# Variants of a minibinder against the GTE2 bromodomain

The target was the bromodomain of transcription factor GTE2 from Arabidopsis thaliana, and the starting design was a 65-residue minibinder.

Target sequence: KVLKSMMTTCGQILVKLMKHKWSWVFLNPVDVVGLGLHDYHRIVDKPMDLGTVKMNLEKGLYRSPIDFASDVRLTFTNAMSYNPKGQDVYLMAEKLLSQFDVWFNPT

Starting design: RTVLEEFEESMREQKPRFTAYLLAREARSAGRPELSPAEAADYERRIDAFMQRNLDQFIRFLASQ

Here is the predicted structure of the unmutated complex.
Amino acid sequence: KVLKSMMTTCGQILVKLMKHKWSWVFLNPVDVVGLGLHDYHRIVDKPMDLGTVKMNLEKGLYRSPIDFASDVRLTFTNAMSYNPKGQDVYLMAEKLLSQFDVWFNPT
Amino acid sequence: RTVLEEFEESMREQKPRFTAYLLAREARSAGRPELSPAEAADYERRIDAFMQRNLDQFIRFLASQ
Repeated sequence: KVLKSMMTTCGQILVKLMKHKWSWVFLNPVDVVGLGLHDYHRIVDKPMDLGTVKMNLEKGLYRSPIDFASDVRLTFTNAMSYNPKGQDVYLMAEKLLSQFDVWFNPT
Repeated sequence: RTVLEEFEESMREQKPRFTAYLLAREARSAGRPELSPAEAADYERRIDAFMQRNLDQFIRFLASQ
């Protein structure tokens, strides 16, 4: 009951993230093949994106808000691992991660 | 201004740097300072398709809200 309410709040936070003007590159799995990212899987162990997080949340696959937050944070830390510091995608990921923590940490 | 308009503007503003970064990265992966014009044009089409798919996903997401 309390857990269900907390997971509903997680969904509301996710909607806010996905509506952010800088979320566009994070909405789908990274298109490794289409963009020819030859080293992506060597650098990124567990690909994650906000679309997948949304699907997992809708399917009830997260046992707790912490598991949800782990995948949201992974989305952005993967981008910060793959892209050079100062590159736009790195900076966008860094900003969205910071914004997510502001919204999630009172939860 | 609508959320979609801000999203589209953000993509448009970032596209030149995003494209330049990926072209340079692909050339460096191939051990070269630059891709040929034909290779660059092909890669740019793939980048455009990628960006359009993300815009399409965003539009679908907004419609579901």

All structures were predicted, and every binding outcome was computed from their interfaces rather than measured.

The binder laid two helices across the target. Its Phe7, Met11, Gln14, Phe18, Met51 and Asn54 surrounded target Trp24. On the first helix, Arg17 and Arg25 formed salt bridges with target Asp88 and Asp39. On the second, Phe50 covered target Val25, Asp31 and Leu35, Arg53 paired with that aspartate, and Phe61 rested against target Val15, Met18, Lys19 and Lys54.

Each variant was built on and ranked against the working design, meaning the best so far.

## Variant 1

Should the binder carry Ser10Asn, Leu22Met and Phe50Lys, its affinity was predicted to fall sharply. Asn10 added a hydrogen bond to target Trp22, and Met22 settled against target Leu35. Lys50 still reached target Asp31 and Leu35, but lost Val25 and formed no salt bridge. Replacing a ring with a charge on this partly nonpolar patch probably outweighed the gains.

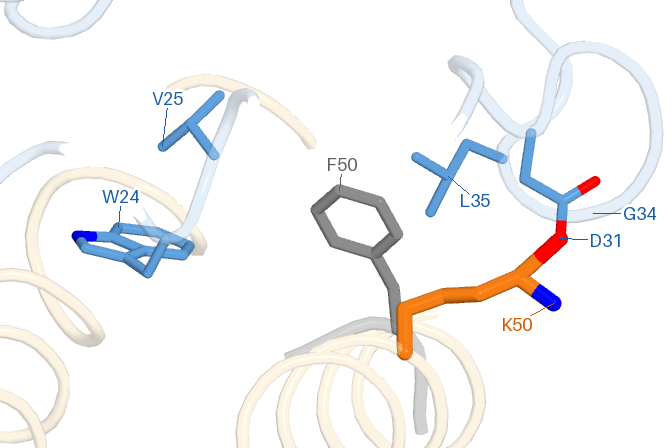
Phe50Lys beside target Val25, Asp31 and Leu35, with the old side chain gray, the new one orange and target residues blue. Only one of the repeated predictions is pictured each time, with dashes for its possible hydrogen bonds; the discussion ignores those that don't recur across predictions.

## Variant 2

Assessed Phe7Ile, Asn54Val and Phe61Glu; the modelled binder fell far short of the working design. Ile7 stayed on target Trp24 but exchanged Ser23 and Leu27 for Lys21, and Val54 also kept Trp24. Glu61 replaced broad packing with a salt bridge to target Lys54. Removing two aromatic rings likely left too much nonpolar surface uncovered.

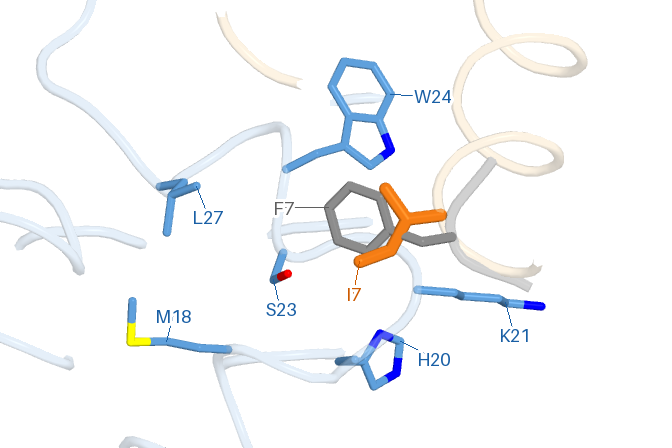
Phe7Ile with target Lys21, Ser23, Trp24 and Leu27.

## Variant 3

In predicted binding, Tyr21Leu, Ile47Glu and Phe58Arg made the binder far inferior to the working design. Tyr21 had met target Asn83, Pro84 and Gln87, Ile47 had grazed target Leu35, and Phe58 had lain against target Lys19 and Leu27. The variant could not be placed reliably, so its contacts were unknown. New charges in two hydrophobic positions may have disturbed the interface or the binder's own fold.

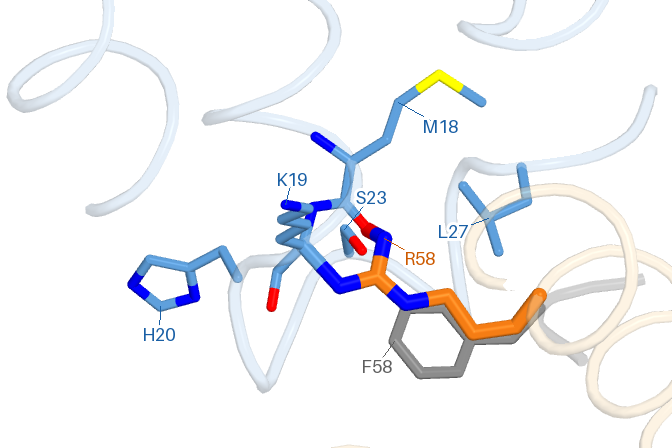
Phe58Arg with target Lys19 and Leu27.

## Variant 4

With Arg17Ile, Glu26Ser and Phe61Glu, affinity was expected to fall. Ile17 touched target Asp88 without the salt bridge, and Ser26 lost the hydrogen bond to target His38. Glu61 paired with target Lys54 and kept Met18, but released Val15 and Lys19. The new charge pair apparently did not repay these losses.

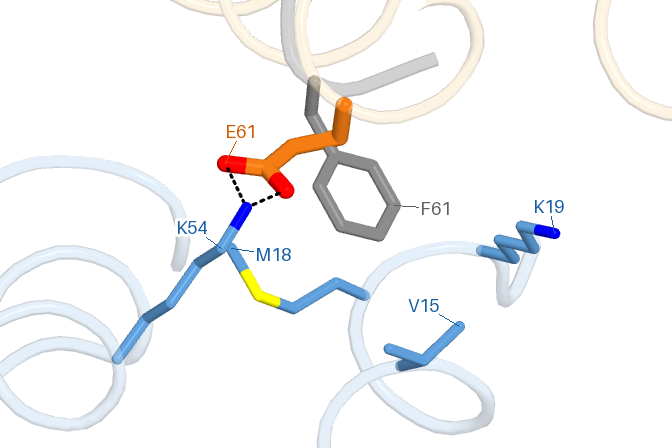
Phe61Glu with target Val15, Met18, Lys19 and Lys54.

## Variant 5

Assessed Met11Ile, Phe18Ala and Arg46Val; the binder was predicted to underperform the working design by a wide margin. Ile11 remained on target Trp24, whereas Ala18 reached neither Trp24 nor Val89. Val46 leaned on target Gly34 and Leu35 but gave up the hydrogen bond to the Gly34 backbone. That loss and the space vacated by the Phe18 ring were both plausible causes.

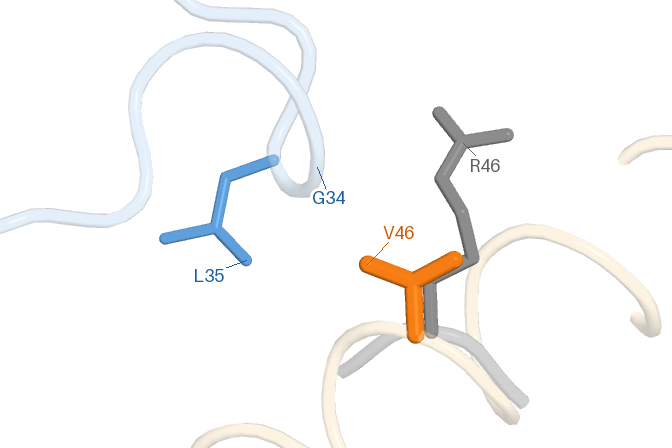
Arg46Val with target Gly34 and Leu35.

## Variant 6

In computed binding, Glu6Tyr and Arg25Lys left the binder on par with the working design. Position 6 only brushed target Lys21 before and after. Lys25 lost the hydrogen bond to target Tyr82 but preserved the packing there and the salt bridge to target Asp39, suggesting that either positive side chain could serve. The starting design stayed in place.

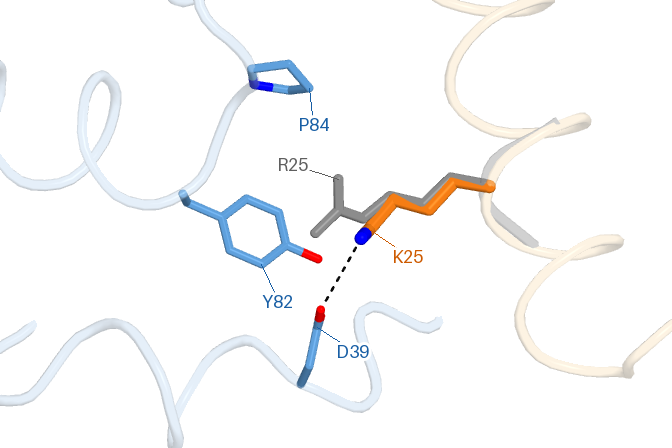
Arg25Lys with target Asp39, Tyr82 and Pro84.

## Variant 7

Should the binder carry Asn54Gln and Phe58Ala, its affinity was predicted to rise. Gln54, longer by a methylene, stayed against target Trp24 while adding hydrogen bonds to its backbone and to target Asn28. Ala58 gave up most of the ring's contact, although binder Phe7 now met target Lys19. The added polar reach may explain the gain, but neither change was tested alone. This became the working design.

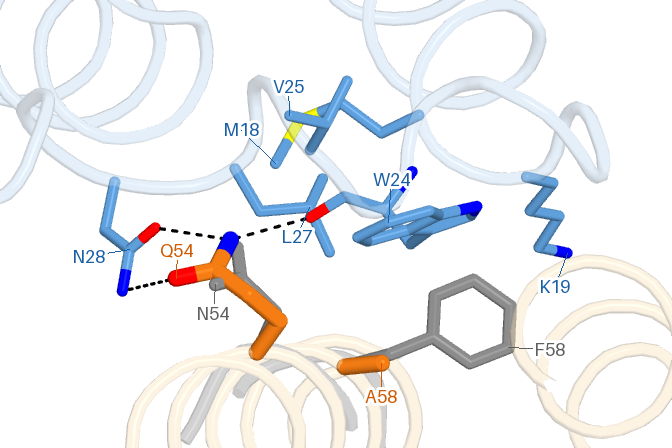
Asn54Gln and Phe58Ala with target Lys19, Trp24, Leu27 and Asn28.

## Variant 8

Assessed Arg17Pro, Leu22Ile and Arg46Glu; predicted binding dropped far below that of the working design. No dependable arrangement of the complex emerged. Arg17 had paired with target Asp88, Leu22 had skimmed target Leu35 and Leu37, and Arg46 had bonded to the backbone of target Val33 and Gly34. Proline may have distorted the first helix, and glutamate could not have donated arginine's hydrogen bonds.

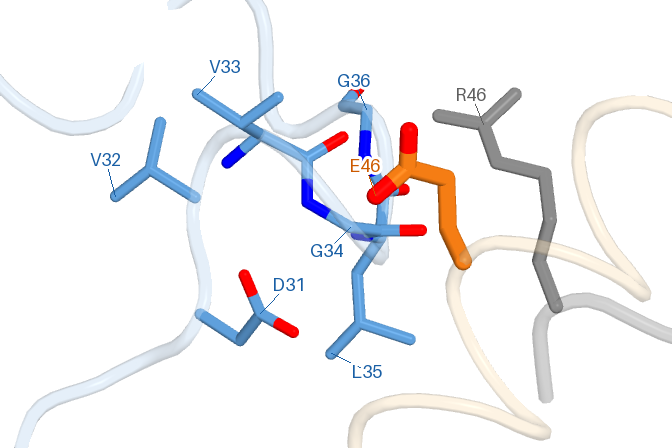
Arg46Glu, laid onto the earlier design's pose, with target Asp31, Val33 and Gly34.

## Variant 9

In modelled binding, Met11Gln and Gln54His made the binder inferior to the working design. Gln11 still touched target Trp24, but with a more polar side chain. His54 kept the bond to that residue's backbone and added target Val25, while the bond to target Asn28 passed to binder Gln57. Binder Gln14 also lost its hydrogen bond to Trp24, so a poorer fit around the ring seemed possible.

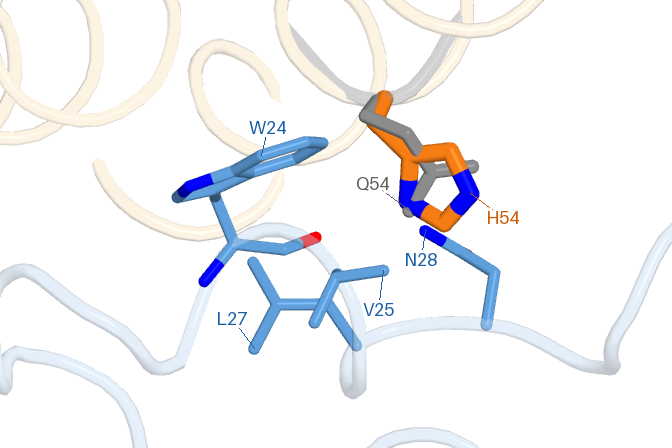
Gln54His with target Trp24, Val25 and Asn28.

## Variant 10

With Phe50Leu, Arg53Asn and Gln54Trp, affinity was expected to fall steeply. Leu50 touched target Asp31 and Leu35 but left Trp24, and Asn53 lost the salt bridge to Asp31. Trp54 lay against target Trp24 without glutamine's hydrogen bonds. Extra bulk apparently could not replace the second helix's polar contacts and its ring at position 50.

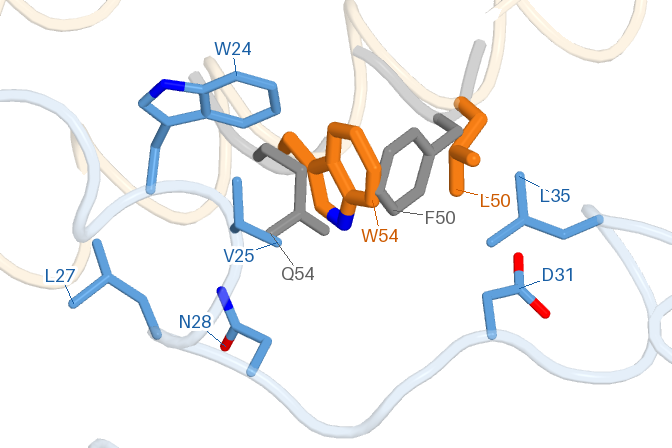
Phe50Leu and Gln54Trp with target Trp24, Asn28, Asp31 and Leu35.

## Variant 11

Assessed Arg1Gln, Arg25Tyr and Tyr43Leu; the binder was predicted to outperform the working design. Tyr25 gave up the salt bridge but lay along target Leu37, His38 and Asp39, hydrogen bonding to His38, Asp39 and Tyr82. Binder Ser29 replaced Glu26 as a partner of target His38. Leu43 lost the bond to the target Leu35 backbone, and position 1 had no lasting contact in either form. Broader coverage of the loop may have helped. All three changes were carried forward.

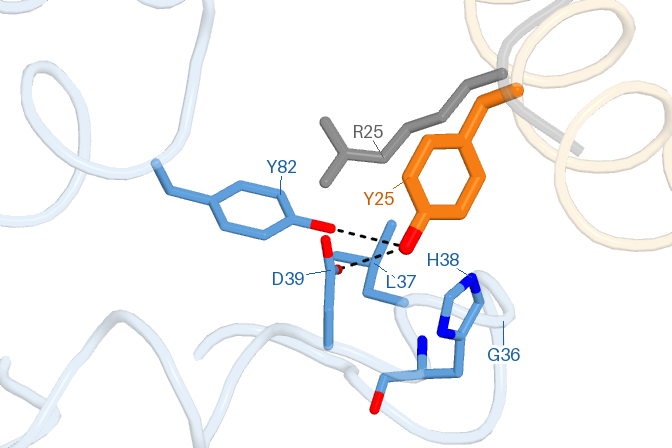
Arg25Tyr with target Leu37, His38, Asp39 and Tyr82.

## Variant 12

In predicted binding, Ser10Ala, Tyr25Arg and Phe50Tyr made the binder superior to the working design. Ala10 shed its hydrogen bonds but stayed against target Lys21. Arg25 restored the salt bridge to target Asp39, and Tyr50 added target Asp31 while keeping Trp24 and Leu35. Binder Gln14 regained its hydrogen bond to target Trp24, and Phe18 returned to that ring.

Opposite swaps at position 25 had now each accompanied a gain, suggesting that the companion changes mattered. This variant became the working design.

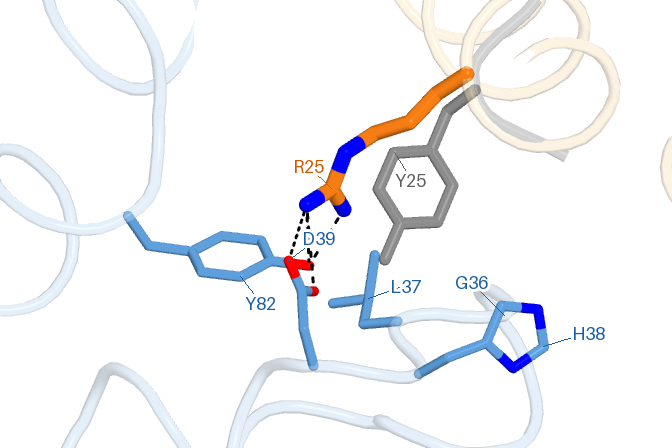
Tyr25Arg with target Leu37, His38, Asp39 and Tyr82.

## Variant 13

Should the binder carry Val3Thr, Ile47Val and Met51Gln, its affinity was predicted to fall. Thr3 kept target Lys19, while Val47 lost a marginal contact with target Leu35. Gln51 largely withdrew from target Trp24, which also lost the hydrogen bond from binder Gln14 and packing from Phe18. A looser, more polar enclosure of the tryptophan was the likely cost.

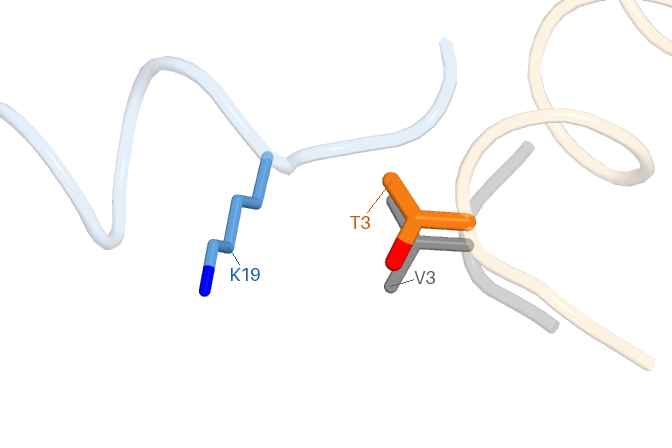
Val3Thr with target Lys19.

## Variant 14

Assessed Tyr21Gly, Leu22Phe and Gln57Ser; the modelled binder underperformed the working design. Phe22 spread across target Leu35 and Leu37, and Ser57 added a hydrogen bond to target Asn28. However, Gly21 left target Pro84 and Gln87, and binder Glu26 lost its bond to target His38. Glycine's flexibility may also have destabilized the helix.

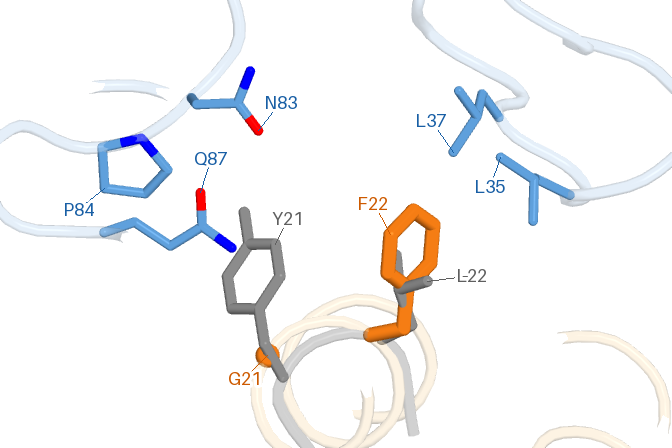
Leu22Phe and Tyr21Gly with target Leu35, Leu37, Pro84 and Gln87.

## Variant 15

In computed binding, Met11Leu, Phe18Tyr and Glu26Thr put the binder level with the working design. Leu11 maintained nonpolar contact with target Trp24, and Tyr18 kept target Trp24 and Val89, though not Leu35. Thr26 lost target His38, while binder Tyr21 gained a hydrogen bond to target Asn83. Similar chemistry around the tryptophan seemed sufficient, but the changes were not adopted.

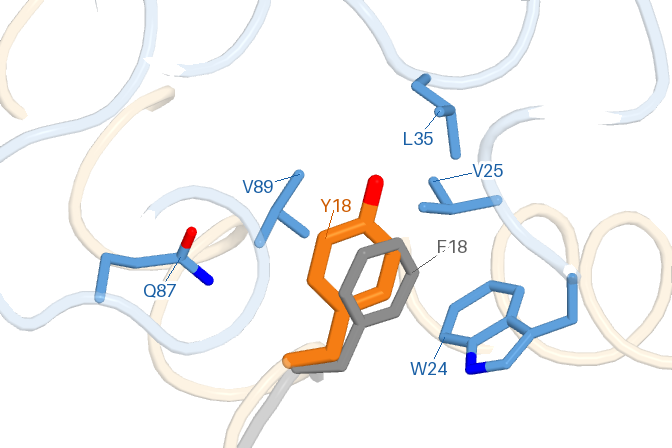
Phe18Tyr with target Trp24, Leu35 and Val89.

## Variant 16

With Tyr21Glu, Arg25Glu and Leu62Lys, affinity was expected to drop greatly. Glu21 kept target Gln87 but lost Pro84, and Lys62 came away from target Lys19. Glu25 placed a negative charge beside target Asp39, where a salt bridge had been. Repulsion there was a likely contributor.

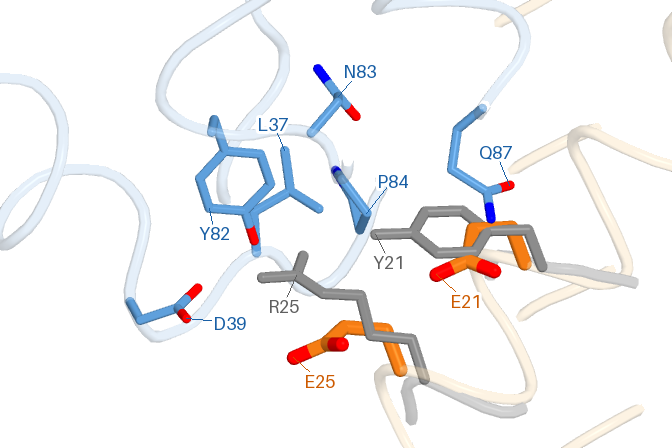
Arg25Glu and Tyr21Glu with target Asp39, Tyr82, Pro84 and Gln87.

## Variant 17

Assessed Tyr21Ser and Arg25Lys; the binder was predicted to perform like the working design. Ser21 exchanged ring packing for a hydrogen bond to target Gln87. Lys25 retained the interactions with target Asp39 and Tyr82 and added Leu37. The ring at position 21 thus appeared dispensable in this setting. The working design was unchanged.

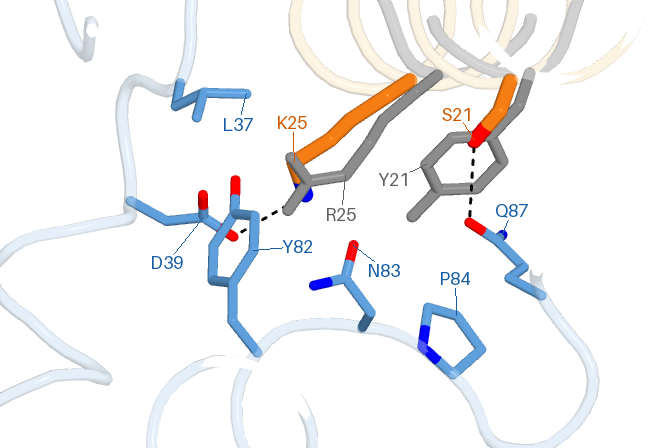
Arg25Lys and Tyr21Ser with target Leu37, Asp39, Tyr82 and Gln87.

## The final design and what the target favored

Variant 12 was the best overall, with predicted binding far better than that of the starting design. Its net changes were Arg1Gln, Ser10Ala, Tyr43Leu, Phe50Tyr, Asn54Gln and Phe58Ala.

Final design: QTVLEEFEEAMREQKPRFTAYLLAREARSAGRPELSPAEAADLERRIDAYMQRQLDQAIRFLASQ

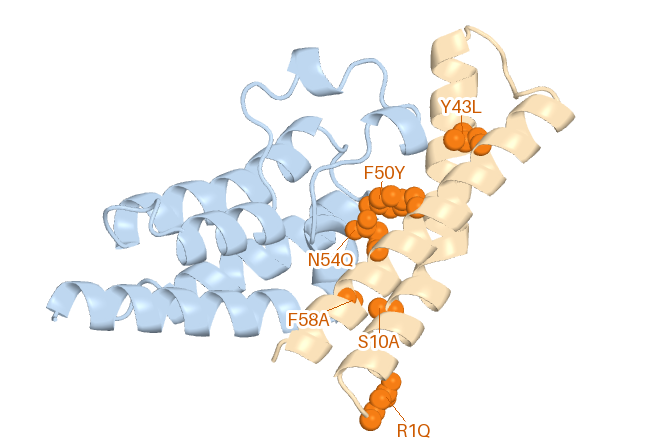
The whole final complex, with the target pale blue, the binder pale orange and side chains that differ from the start as orange spheres.

Because changes always came in groups, the preferences at single positions remained inferences. The predictions chiefly favored enclosing target Trp24, with aromatic rings at binder positions 7, 18 and 50, methionine or leucine at 11, and methionine at 51. Glutamine suited position 54, where it could bond to both the target Trp24 backbone and Asn28.

Around that center, they favored keeping binder Phe61 on target Val15 and Met18, Arg46 at the target Val33 and Gly34 backbone, and Arg17 and Arg53 opposite target Asp88 and Asp31. Binder position 25 accepted arginine, lysine or tyrosine, all able to donate hydrogen bonds to target Asp39. Smaller side chains were tolerated at binder positions 10, 43 and 58, as was serine at 21.

The predictions disfavored variants that put an acid beside target Asp39, replaced hydrophobic interface residues with charges, thinned the packing around target Trp24, or introduced proline or glycine into the binder's first helix.